Student: The site on this DUF3240 domain-containing protein from the Telluria group puts a strongly acidic helix beside nonpolar side chains. How does a binder cover such a surface when carboxylates are costly to pull out of water?

The target is: MKPEPRFDTLLTLTLPAALEDDVLDFLLDHPQWAGGYTVTDAHGMGRGMRLSSTMEQVQGRRRSKQVAIAGQEESLRQLLAALAAQIPSSEVSYWLQPLTEFGRLA

The starting minibinder, of 84 residues, is: GTVEFEAAGYRLRVTDDRTAEARDPAGNPVEHEWKRYDYLVSFLVLLPDGSALRLSRYPNGFQERRVKDPEEARTSARRYRALR

Folding the sequences together gives this model.
Amino acid sequence: MKPEPRFDTLLTLTLPAALEDDVLDFLLDHPQWAGGYTVTDAHGMGRGMRLSSTMEQVQGRRRSKQVAIAGQEESLRQLLAALAAQIPSSEVSYWLQPLTEFGRLA
Amino acid sequence: GTVEFEAAGYRLRVTDDRTAEARDPAGNPVEHEWKRYDYLVSFLVLLPDGSALRLSRYPNGFQERRVKDPEEARTSARRYRALR
């Protein structure tokens, strides 16, 4: 009998919209570290961000995406290291948060 | 500057962020969308069956993904266009 994995950590990536497809492709190619993700639209402006699209330049705000990935801390740290090696960008930021509980309602 | 690369047999070229070309292995022009962001150059080659092939160049390598679902391919193409 195999125990169910216990996801103890939430990784949140904040990234420019221009990198969305490439980061998501990376996640899909590494299911050993990330079995799933949730993407949310975001807008903001911070130090080091660039306005790269015509829409962003008109609005004066950076279009960003947040990608949330639940997993085991060690796996998520391996994911971060590999992502940084393949897509090194100072405009991708992340944080790790402990999860009190992960589960499926059914 | 001009960036040229080959991936999956396609020849891909973008000049000064204004003009982009994509050619299949036989040298014929193909329908595509493209984006450039910092060192990333990425092409979405639109295939006749409605799918797409995403071909991306990074300083440290390449990434290739087939977008099999035509609705997903169209959505991705719209994202590429919105970024330019």

Tutor: It begins with a sheet and a helix laid against the site, and each candidate alters the incumbent, the best design so far. All structures and outcomes here are computed, and none has been confirmed by experiment.

Student: Binder L40, on a strand, rests against target D22. True or false: L to I at position 40 weakens predicted binding.

Tutor: False; it is predicted to bind better, and I40 is kept. It only grazes target L19, D22 and I87, while binder Q63 gains contact with target F26 and binder S56 loses its hydrogen bond to target D22. The contacts hardly explain the gain, though a beta-branched residue may suit the strand.

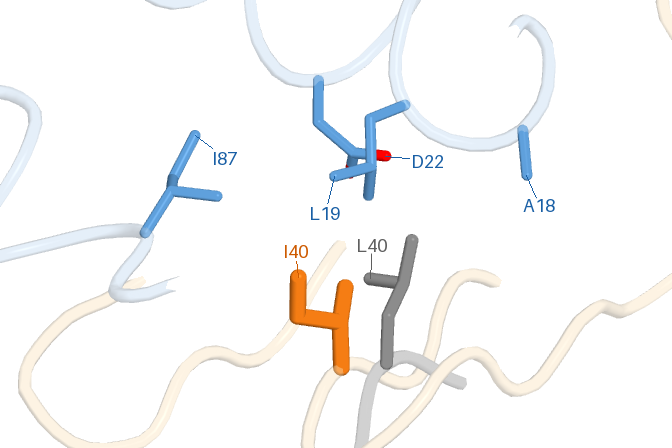
L to I at position 40, with the old side chain gray, the new one orange, and target A18, L19, D22 and I87 blue. Here and below, any dashes link polar atoms that lie close in one sampled model; the text follows the consensus of the predictions, so the two can differ.

Student: Binder Y37 lies across target P16, A18, L19 and E91. Is Y to H at position 37 a predicted improvement?

Tutor: No, a step backward. Histidine still meets target P16, A18 and L19 and hydrogen-bonds to E91, but binder S76 loses its bond to target D21. That indirect loss may matter more than the smaller ring.

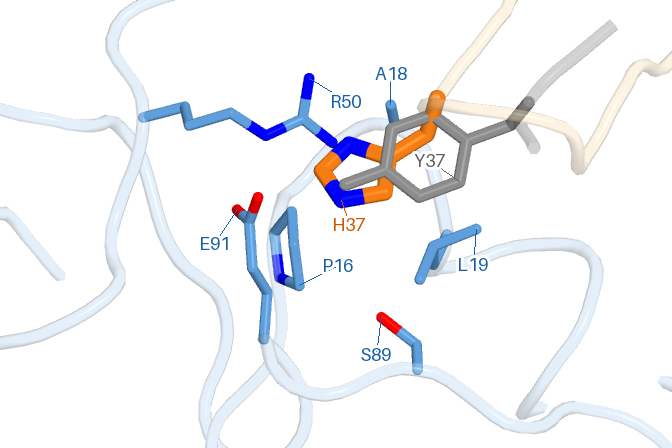
Y to H at position 37, near target P16, A18, L19 and E91.

Student: Binder R65 touches target L28 and forms salt bridges with D25 and D29. Does R to N at position 65 reduce affinity?

Tutor: No, predicted affinity seems steady, and the incumbent stays. Asparagine only touches target D25, while binder I40 gains contact with target D22. The salt bridges from this strand position apparently add little net benefit.

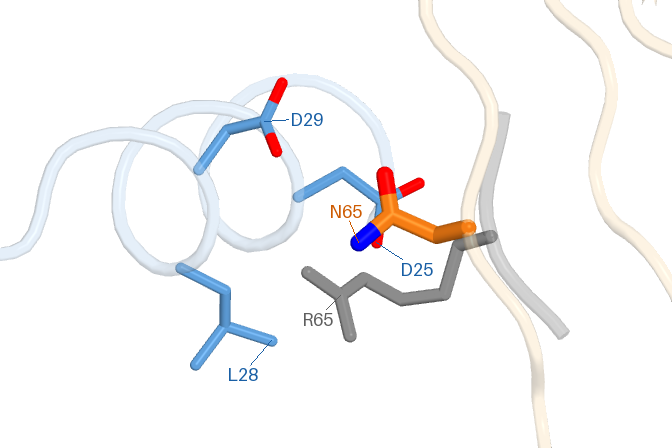
R to N at position 65, with target D25, L28 and D29.

Student: On the binder's helix, S76 hydrogen-bonds to target D21. If built, would S to R at position 76 beat the incumbent?

Tutor: Most likely, by the prediction, and it becomes the incumbent. Arginine forms salt bridges with target D21 and D25. Binder K35 also picks up target D21, while binder R54 shifts a bridge from target D21 to D22. A long, positive side chain seems well matched to acids a helical turn apart.

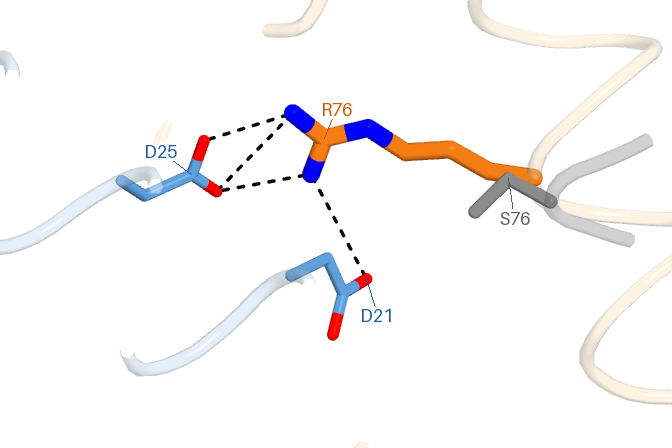
S to R at position 76, with target D21 and D25.

Student: Binder Y37 covers the patch around target P16, while binder Y58 hydrogen-bonds to target D22 and touches Q86 and I87. Should I prioritize Y to H at position 37 with Y to L at position 58?

Tutor: No, predicted binding falls. Histidine keeps the patch and bonds to target E91, but leucine touches only target Q86. Losing the ring and hydroxyl at 58 is a plausible cause, though this pair alone cannot assign blame.

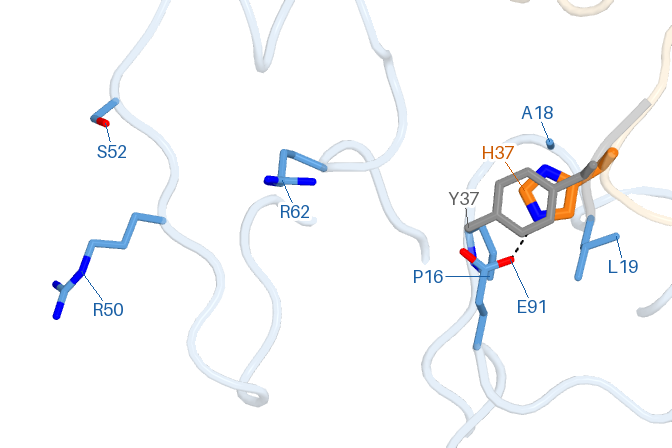
Y to H at position 37, with target P16, A18, L19 and E91.

Student: Does Y to H at position 37 alone, on that same patch, hold the target more firmly now that the incumbent carries R76?

Tutor: No, just as firmly in the prediction, so Y37 stays. Histidine again bonds to target E91, and binder D38 comes near that like charge. The swap's cost evidently depends on its surroundings, and its neutrality here points to the loss of Y58 in the previous candidate.

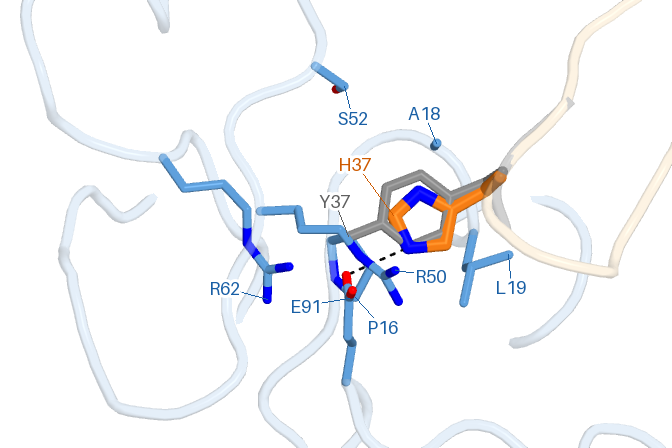
Y to H at position 37, among target P16, A18, L19, R50 and E91.

Student: Binder V3, on the first strand, has no lasting contact with the target. True or false: V to I at position 3 weakens binding.

Tutor: False; it is predicted to bind just as well, and V3 remains. Isoleucine makes no stable contact either, which probably explains it.

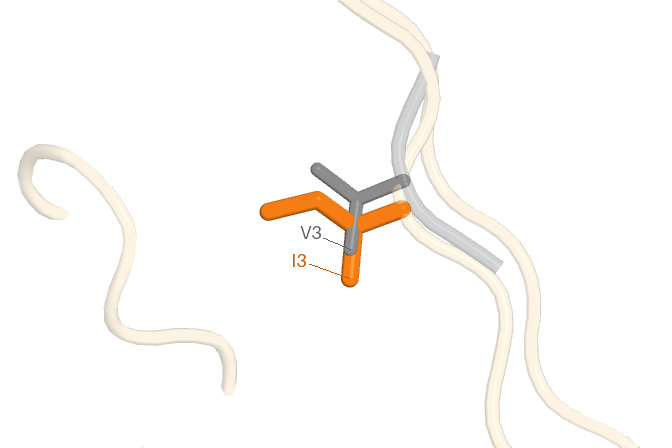
V to I at position 3, with no target residue near enough to draw.

Student: Binder Y37 still meets target P16, A18, L19 and E91. Is Y to W at position 37 expected to be an improvement?

Tutor: No, roughly equal, so tyrosine stays. Tryptophan touches the same residues, suggesting that a larger ring finds little more to cover.

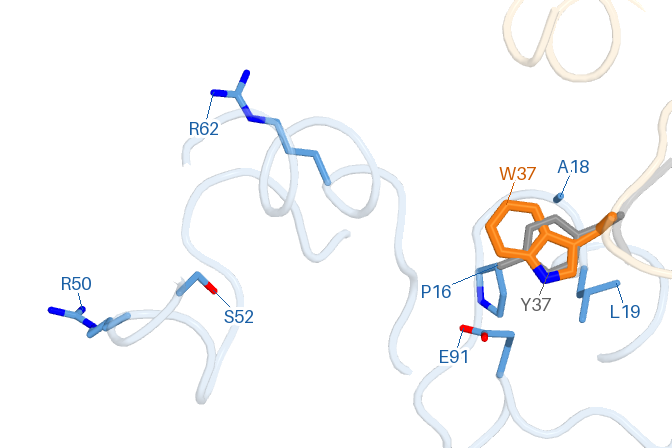
Y to W at position 37, with target P16, A18, L19 and E91.

Student: Binder R76 pairs with target D21 and D25. Does R to L at position 76 reduce affinity?

Tutor: Yes, predicted affinity drops. Leucine merely brushes target D21, and binder R65 loses its bridge to target D29. Binder R54 regains target D21, but that apparently cannot replace the missing charge.

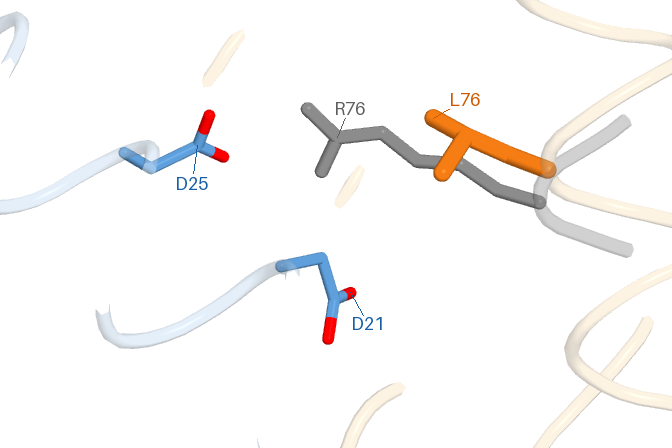
R to L at position 76, with target D21 and D25.

Student: Binder L83, late in the helix, sits against target A18. Would L to R at position 83 beat the incumbent?

Tutor: Probably not; it is predicted to fall short. Arginine keeps target A18 and hydrogen-bonds to the backbone of A17, but binder K35 and Y80 lose their hold on target D21. Added positive charge here may disturb the neighbouring contacts.

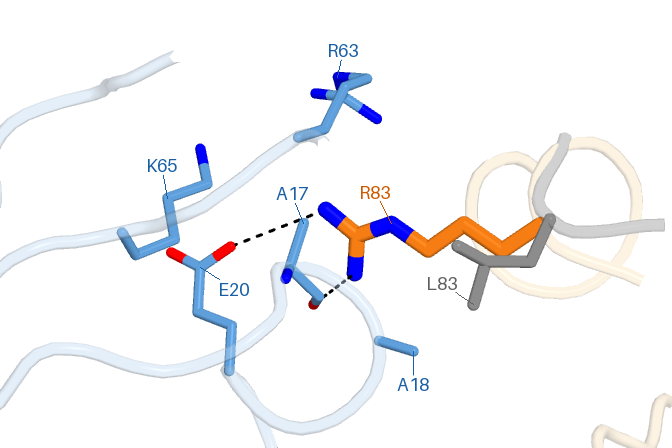
L to R at position 83, near target A17, A18 and E20.

Student: Binder K35 bonds to the backbone of target A18 and pairs with D21 and D22, while binder Y37 covers the adjoining patch. Should I prioritize K to R at position 35 with Y to N at position 37?

Tutor: No, predicted binding falls sharply. The binder cannot be placed reliably, so there are no new contacts to interpret. Arginine might fit poorly, or the patch might need a ring; the swaps cannot be separated.

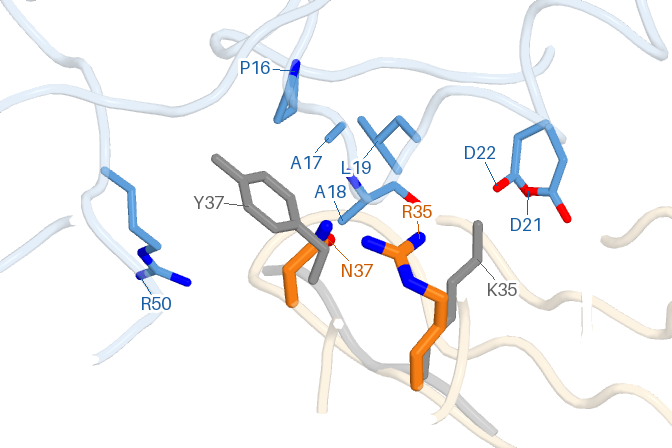
K to R at position 35 and Y to N at position 37, laid onto the earlier design's pose, with target P16, A18, L19, D21 and D22.

Student: Returning to binder L83 and its contact with target A18, does L to V at position 83 hold the target more firmly?

Tutor: No, less firmly, as modelled. Valine touches target A17 and A18, yet binder K35, R76 and Y80 lose polar contacts with target D21. Arginine did something similar, so leucine may help seat the binder's helix.

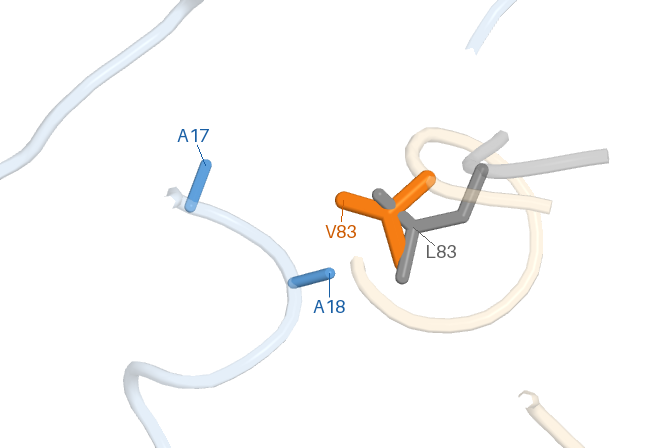
L to V at position 83, with target A17 and A18.

Student: Binder Y58 meets target D22, Q86 and I87, and binder R76 bridges target D21 and D25. True or false: Y to N at position 58 with R to N at position 76 weakens binding.

Tutor: True, predicted binding is far weaker. Binder N58 touches only target I87, and binder N76 makes no lasting contact. Asparagine is probably too short to reach the acids from either position, though each swap's share is unknown.

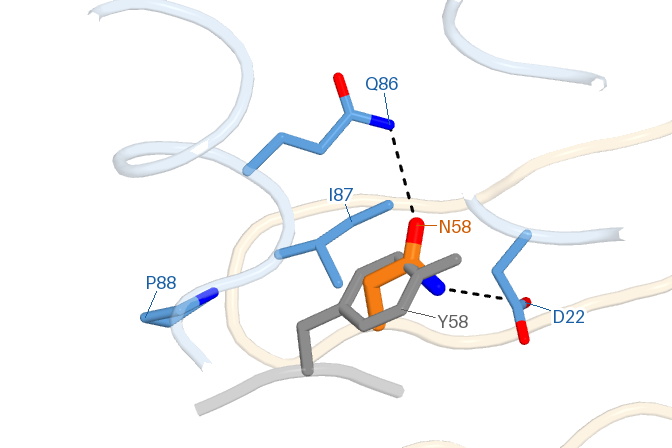
Y to N at position 58, with target D22, Q86, I87 and P88.

Student: Is R to Q at position 76 a predicted improvement on binder R76, with its bridges to target D21 and D25?

Tutor: No, a large step backward. Glutamine rests on target D21 without a salt bridge, binder K35 loses its bridge to that acid, and binder E72 brings a negative charge near it. Polarity alone seems no substitute for positive charge.

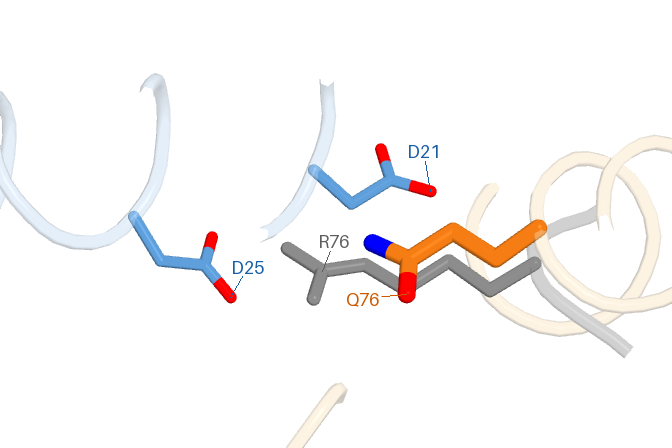
R to Q at position 76, with target D21 and D25.

Student: Binder D38, in a loop, pairs with target R50, and binder L83 touches target A18. Should I prioritize D to E at position 38 with L to D at position 83?

Tutor: No, computed binding falls. Binder E38 keeps target R50 and bonds to S89, but lies near the acidic E91. Binder D83 keeps target A18 and pairs with target R63, while binder K35 loses its bridges to target D21 and D22. Repulsion and those losses may outweigh the gains, with either swap responsible.

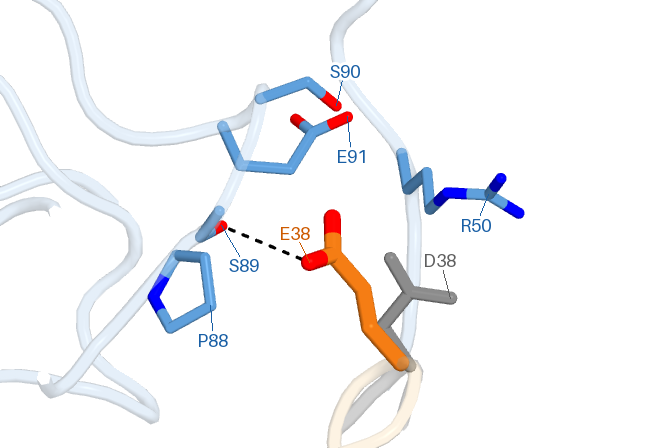
D to E at position 38, near target R50, S89 and E91.

Student: Binder Q63, on a strand, hydrogen-bonds to target Q86. Does Q to K at position 63 hold the target more firmly?

Tutor: Yes, more firmly in the prediction, and K63 is carried forward. Lysine lies against target Q86 without that bond, binder I40 meets target I87, and binder R54 regains its bridge to target D21. Lysine forms no salt bridge itself, so the benefit may come from these shifts or from general attraction to an acidic surface.

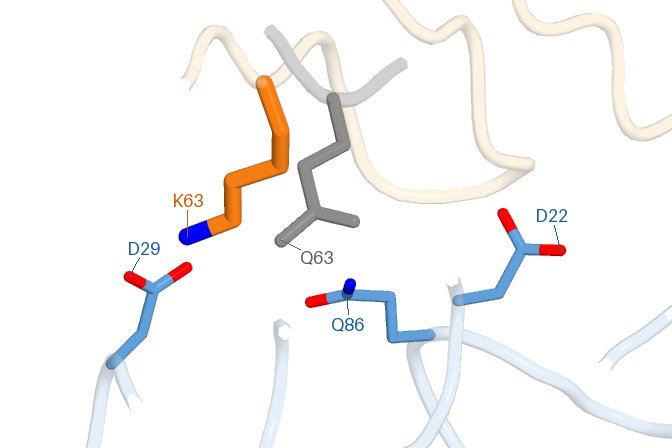
Q to K at position 63, with target D22, D29 and Q86.

Student: Binder R54, on a strand, lies against target D21 and D25 and pairs with them and D22. In a loop, binder P59 touches target P88. Would R to K at position 54 with P to A at position 59 beat the incumbent?

Tutor: Most likely, yes; predicted binding improves, and both swaps are kept. Lysine preserves the salt bridges and a bond to the backbone of target D21. Alanine still touches target P88 and adds a backbone-to-backbone hydrogen bond with Q86. Proline has no amide hydrogen to donate, which offers an explanation, but neither swap is tested alone.

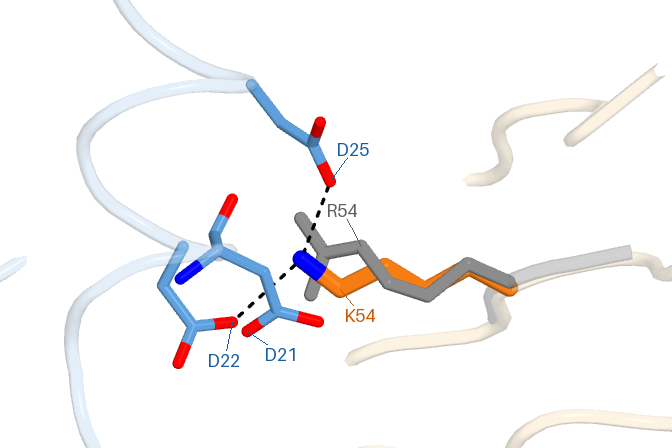
R to K at position 54, with target D21, D22 and D25.

Student: Binder Y39, in a loop, rests on target P88 and hydrogen-bonds to its backbone. Should I prioritize Y to F at position 39?

Tutor: There is no particular reason to; predicted binding is unchanged, and Y39 stays. Phenylalanine keeps the contact with target P88 without the bond, and binder R79 loses its bridge to target E20. The hydroxyl appears dispensable.

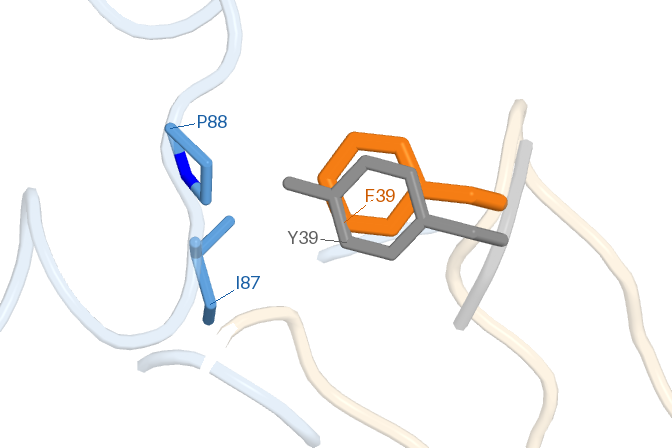
Y to F at position 39, with target I87 and P88.

Student: Binder K54 pairs with target D21, D22 and D25, and binder R76 with target D21 and D25. True or false: K to R at position 54 with R to L at position 76 weakens binding.

Tutor: True, it is predicted to bind less well. Arginine at 54 pairs with target D22 and D25 but misses D21, which leucine only skims. Binder K63 and R79 find new acidic partners without making up the loss. Leucine at 76 was already costly alone, making it the likelier cause, though position 54 may contribute.

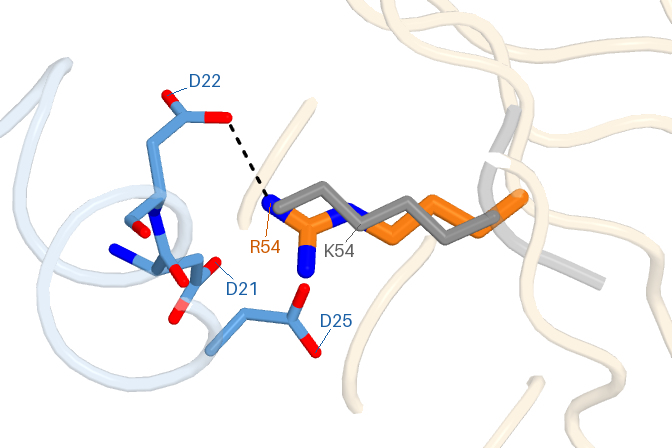
K to R at position 54, with target D21, D22 and D25.

Student: Which design comes out best overall?

Tutor: The incumbent carrying I40, K54, A59, K63 and R76. It is predicted to bind far better than the start, with a confidently modelled interface.

Its sequence is: GTVEFEAAGYRLRVTDDRTAEARDPAGNPVEHEWKRYDYIVSFLVLLPDGSALKLSRYANGFKERRVKDPEEARTRARRYRALR

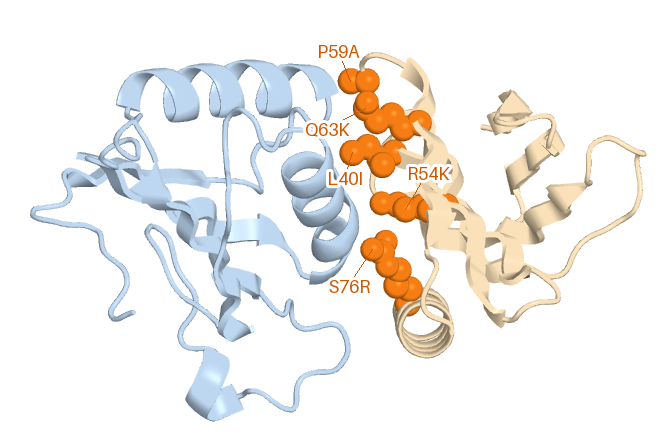
The whole final complex, with the target pale blue, the binder pale orange, and side chains that differ from the start as orange spheres.

Student: What does this target want from a binder?

Tutor: The predictions favor positive side chains around target D21, D22 and D25, supplied by binder K35, K54 and, most clearly, R76, with lysine at 63 nearby. Placement matters, since arginine is dispensable at binder position 65 and unfavorable at 83.

Around those charges, they favor binder Y58 spanning target D22 and I87, isoleucine at binder position 40, and binder L83 against target A18. Rings at binder positions 37 and 39 cover target P16 and P88 respectively, with some freedom in ring type. Alanine at 59, free to donate a backbone hydrogen bond, is favored together with K54.

They argue against neutral residues at 76, against giving up Y58 or L83, and against the paired swaps to R35 and N37 or to E38 and D83.